# Mutations in a nanobody designed against a Bacteroidota carboxypeptidase regulatory-like domain-containing protein

Target: MKFTGIKLAAITFAAAGLFAFNSLRSGSIKGTVSPAEGGVRAWAESSTDTLRAPVINGSYEITDAKPGSYKVIIEAKPPYKNAAKDGITVTDGQAADAGEIKLEK

Starting nanobody: QVQLVESGGGLVQAGGSLRLSCAASGSTSDISRMGWYRQAPGKERELVAAILLSIGSTYYADSVKGRFTISRDNAKNTVYLQMNSLKPEDTAVYYCAASQIFQEGPYWGQGTQVTVSS

All structures and changes in binding were computed, and none was checked by measurement.

## Round 1: T58→N

T58→N was predicted to bind more weakly than the parent, the best design so far and here the starting nanobody. Neither could be placed reliably on the target, so contacts could not explain the effect of this CDR2 mutation (both chains are numbered sequentially, without an antibody scheme).

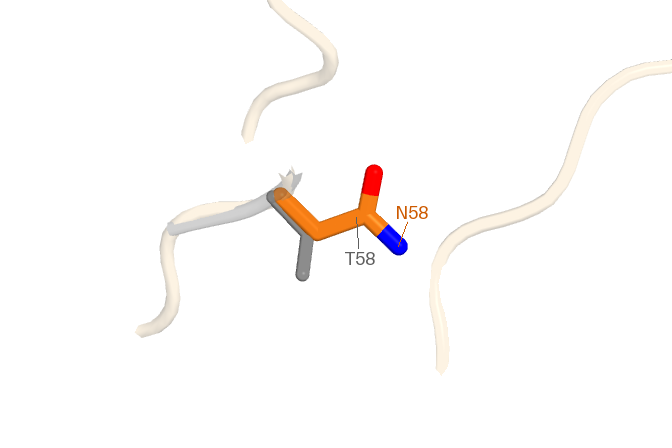
T58→N, with the old binder laid onto the new pose, the old side chain gray and the new one orange; target residues, blue in close-ups, are too distant to appear. Throughout, dashed lines are the polar contacts of just the one model drawn; the text counts only contacts that most of the models share.

## Round 2: S57→R + F102→W

The modelled interface of S57→R + F102→W was likely worse than the parent's. These larger side chains in CDR2 and CDR3 left the pose unresolved, and their effects could not be separated.

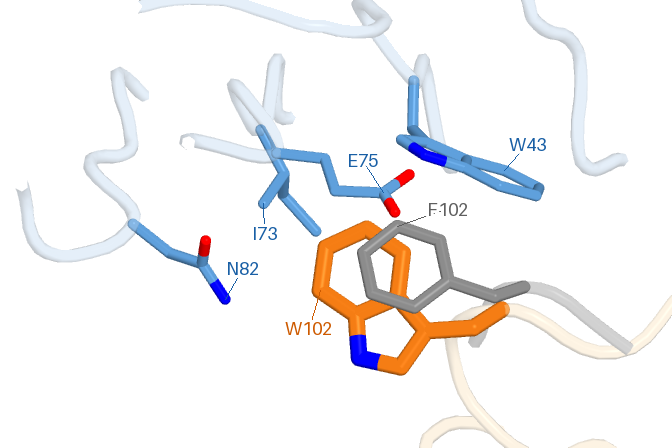
F102→W near target W43, I73, E75 and N82, with the old binder laid onto the new pose.

## Round 3: L52→W

Our calculations indicated that L52→W disfavored complex formation. A bulky indole in CDR2 gave no dependable pose from which to infer a cause.

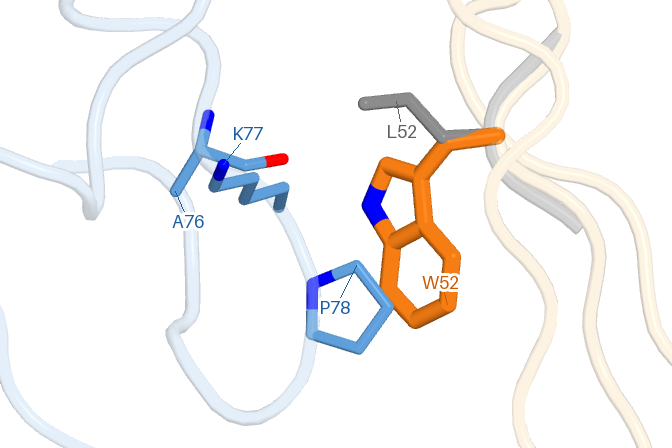
L52→W near target A76, K77 and P78, with the old binder laid onto the new pose.

## Round 4: A50→H

With A50→H present, the binder's hold was expected to loosen. This larger, more polar CDR2 residue again left the placement uncertain, and the starting nanobody remained the parent.

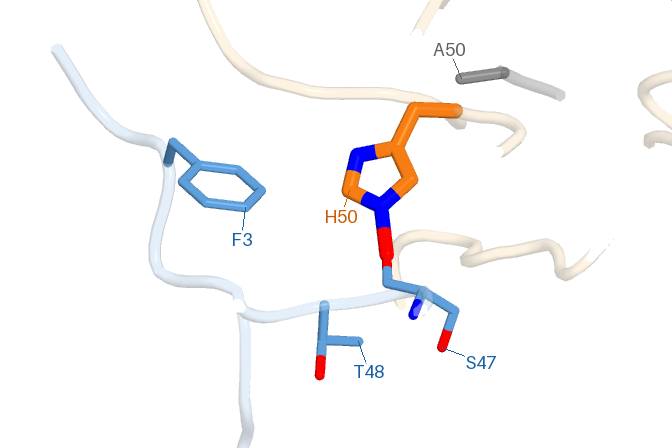
A50→H near target F3, S47 and T48.

## Round 5: T28→I + Q100→E + I101→L

The predicted effect of T28→I + Q100→E + I101→L was stronger binding, and the variant became the parent. A defined pose emerged, with L101 of CDR3 resting against the target's strand residues W43, E45 and I73. Neither I28 in CDR1 nor E100 in CDR3 made a persistent contact. Leucine plausibly suited the nonpolar tryptophan and isoleucine, although its contribution was not isolated.

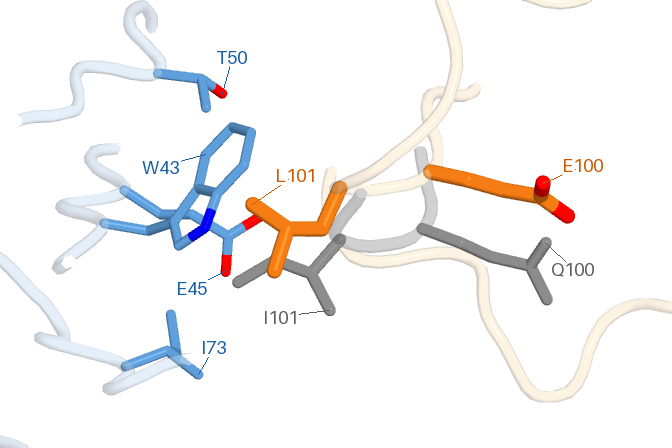
I101→L and Q100→E with target W43, E45, T50 and I73.

## Round 6: S57→T

Against the new parent, S57→T was predicted to bind far more weakly. The CDR2 serine had only grazed target S47 and S69, yet with threonine the pose became unreliable. Such marginal contacts did not explain so large a loss.

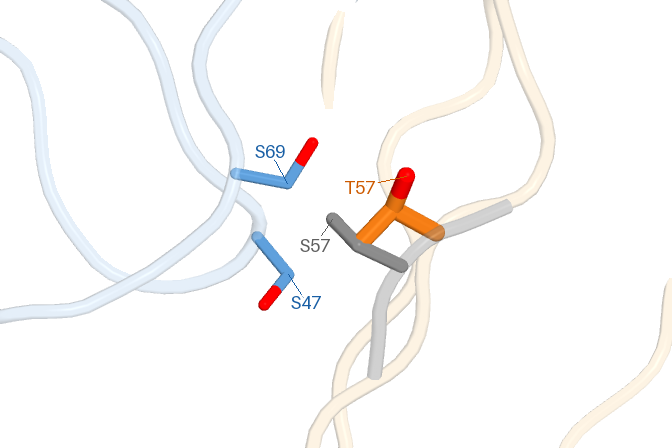
S57→T near target S47 and S69.

## Round 7: I55→S + E104→F

The modelled interface of I55→S + E104→F was likely much worse than the parent's. I55 of CDR2 had lain against target S69 and D86, whereas E104 of CDR3 had no consistent partner. The variant lacked a defined pose, and either mutation could have been responsible.

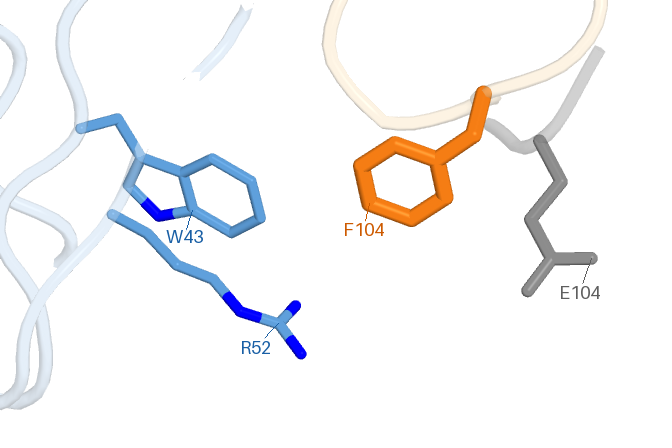
E104→F near target W43 and R52, with the variant laid onto the earlier design's pose.

## Round 8: I55→S + S57→T + E104→F

Our calculations indicated that I55→S + S57→T + E104→F strongly disfavored complex formation. Combining the mutations of the previous two rounds rescued neither, and the parent's CDR2 contacts again gave way to an uncertain placement.

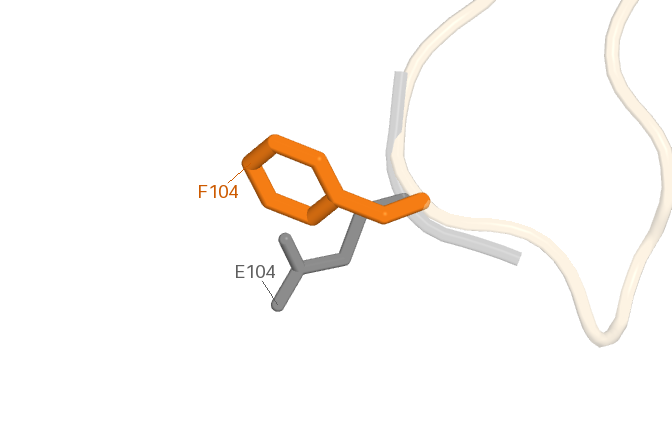
E104→F, with the variant laid onto the earlier design's pose and no target residue close enough to draw.

## Round 9: E104→F

With E104→F alone, the binder's hold was expected to loosen greatly. The pose was lost although the glutamate had made no lasting contact, leaving the cause unclear. Since this mutation sufficed for a large loss, rounds 7 and 8 said little about I55→S.

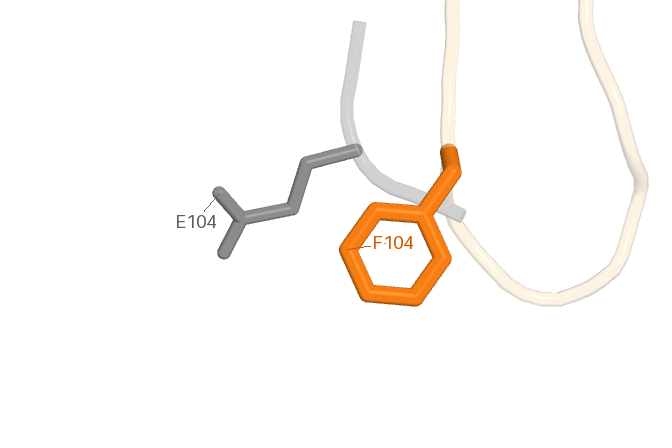
E104→F alone, with the variant laid onto the earlier design's pose and no target residue within drawing range.

## Round 10: S32→V + I55→S + E100→V

The predicted effect of S32→V + I55→S + E100→V was stronger binding, and all three were carried forward. In CDR1, a serine hydrogen bond to target E45 gave way to valine packing against that residue. S55 gave up the isoleucine's contacts with target S69 and D86, while position 100 still had no steady partner.

Elsewhere, binder R33 gained a salt bridge to target E45 and packing against D49. Binder F102 reached target I73, while binder L101 left W43 and E45. The new charge pair may have outweighed the losses, but no single mutation could be credited.

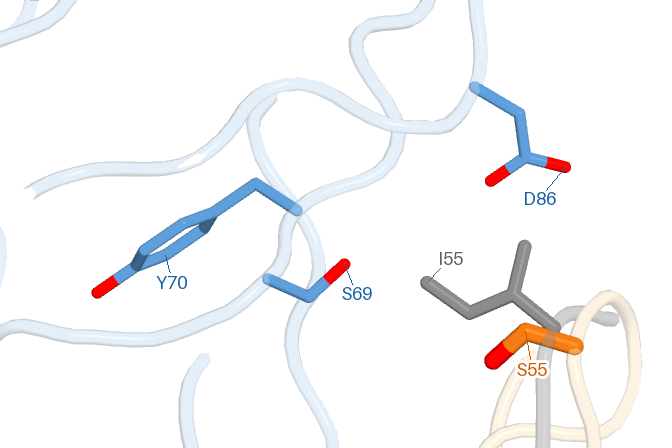
I55→S near target S69, Y70 and D86.

## Round 11: S57→G

S57→G was predicted to bind about as well as the parent, which was retained. Glycine, like serine, only brushed target S47, and binder V32 and L52 lost their packing against target E45. The serine side chain apparently contributed little.

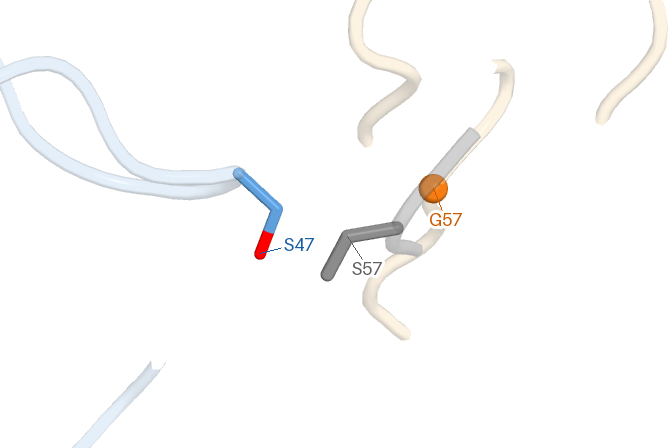
S57→G beside target S47.

## Round 12: Y59→Q

The modelled interface of Y59→Q was likely much worse than the parent's. Both side chains at this CDR2 position lay against T48 in a target loop, so no lost partner explained the result. A broad, rigid ring may have covered the threonine better than a flexible amide.

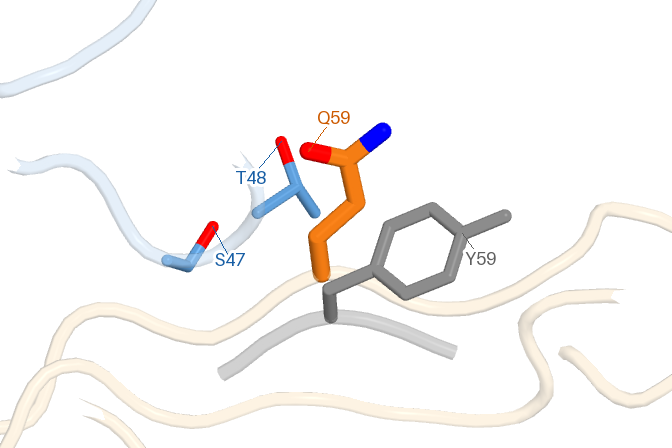
Y59→Q beside target S47 and T48.

## Round 13: Y59→L + F102→M

Our calculations indicated that Y59→L + F102→M strongly disfavored complex formation. Binder Y59 had covered target T48, and F102 had nestled among target W43, I73, E75 and N82. Without the two rings, no reliable pose remained. Both replacements were hydrophobic, suggesting that aromatic shape mattered at one or both positions.

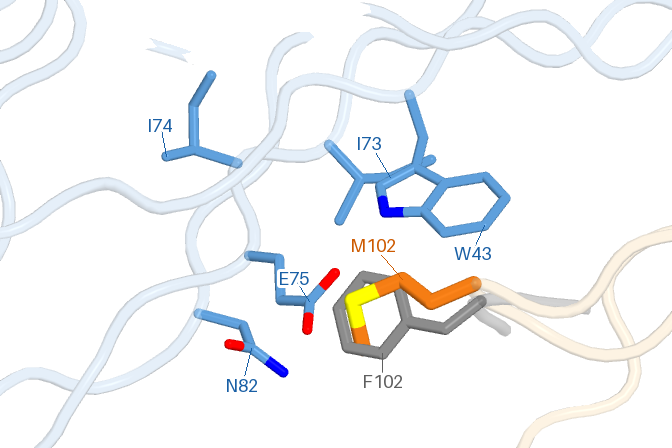
F102→M among target W43, I73, I74, E75 and N82.

## Round 14: R33→A

With R33→A present, the binder's hold was expected to loosen sharply. Besides its salt bridge to target E45, this CDR1 arginine had hydrogen-bonded to T50 and the backbone of S46 and D49, and packed along S47, T48 and D49. Alanine offered neither the reach nor the charge and hydrogen-bond donors, which probably explained the loss of a defined pose.

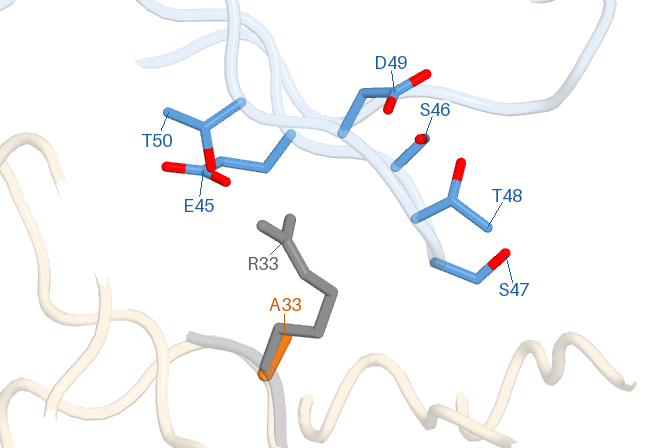
R33→A beside target E45 through T50, with the variant laid onto the earlier design's pose.

## Round 15: E104→F

The predicted effect of E104→F in this parent was much stronger binding, and it was kept. The glutamate had packed against target R52 and formed a salt bridge with it. Phenylalanine instead spread across target W43, T50, L51 and R52, and burying this broader surface presumably outweighed the lost charge pair.

The same mutation had fared badly in round 9, when position 104 had no steady partner. The mutations of round 10 may have seated CDR3 so that the ring could reach these strands.

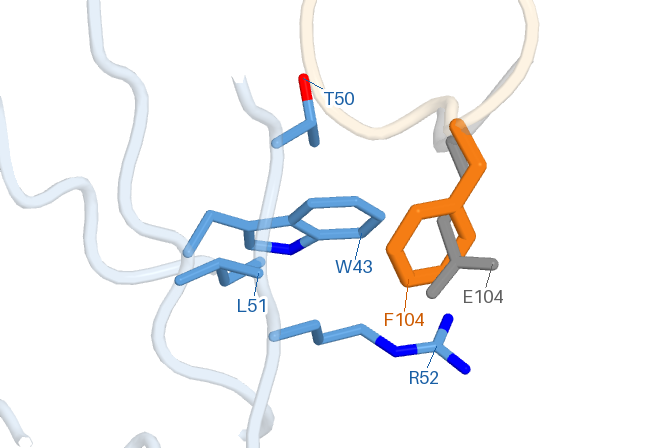
E104→F against target W43, T50, L51 and R52.

## Round 16: L52→V + S54→G + L101→D

L52→V + S54→G + L101→D was predicted to bind far more weakly than the parent. In CDR2, L52 had packed against target E45 and S46, while S54 had lain against K71 and hydrogen-bonded to D86. In CDR3, L101 had contacted target I73. The variant had no dependable pose. Shortening the leucine, removing the hydroxyl or placing a charge beside an isoleucine could each have contributed.

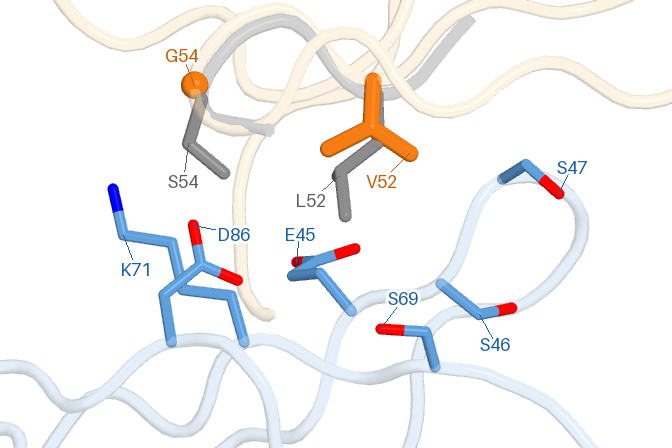
L52→V and S54→G near target E45, S46, S47, S69, K71 and D86, with the variant laid onto the earlier design's pose.

## Round 17: S57→T + L101→V

The modelled interface of S57→T + L101→V was likely better than the parent's, and both were kept. Threonine grazed target S47 and S69 as serine had, while valine touched target I73 more lightly than leucine. These contacts did not explain the gain. S57→T alone had been strongly unfavorable in round 6, so its effect apparently depended on the surrounding sequence.

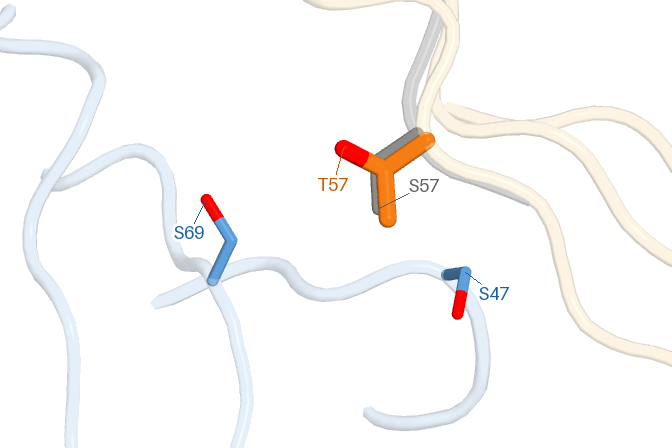
S57→T near target S47 and S69.

## What the predictions favor

The best design carried T28→I + S32→V + I55→S + S57→T + E100→V + L101→V + E104→F. It had a confidently modelled interface and was predicted to bind far better than the starting nanobody.

Final nanobody: QVQLVESGGGLVQAGGSLRLSCAASGSISDIVRMGWYRQAPGKERELVAAILLSSGTTYYADSVKGRFTISRDNAKNTVYLQMNSLKPEDTAVYYCAASVVFQFGPYWGQGTQVTVSS

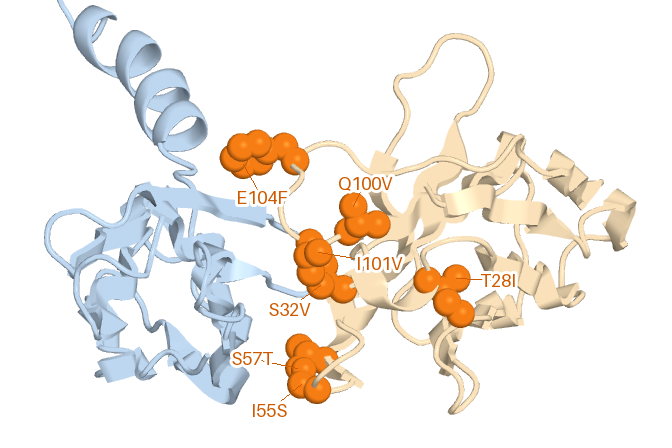
The final complex, with the target pale blue, the binder pale orange and side chains that differ from the start as orange spheres.

The predictions favor an arginine at binder position 33, pairing with target E45 and hydrogen-bonding along S46 to T50. They also favor aromatic rings in CDR3: F104 over target W43, T50 and R52, and F102, never mutated alone, over W43, I73, E75 and N82. Target T48 is best covered by binder Y59, with framework L47 alongside. Less directly tested support comes from nonpolar V32 and L52 against target E45, and from the small polar S54, which contacts target K71 and hydrogen-bonds to D86.

The models argue against truncating binder R33 or replacing Y59 with glutamine. More tentatively, they disfavor removing the F102 ring, trimming L52 and S54, or placing aspartate at 101. Phenylalanine at 104 and threonine at 57 were favored only in later parents, so neither should be assumed to transfer to another background.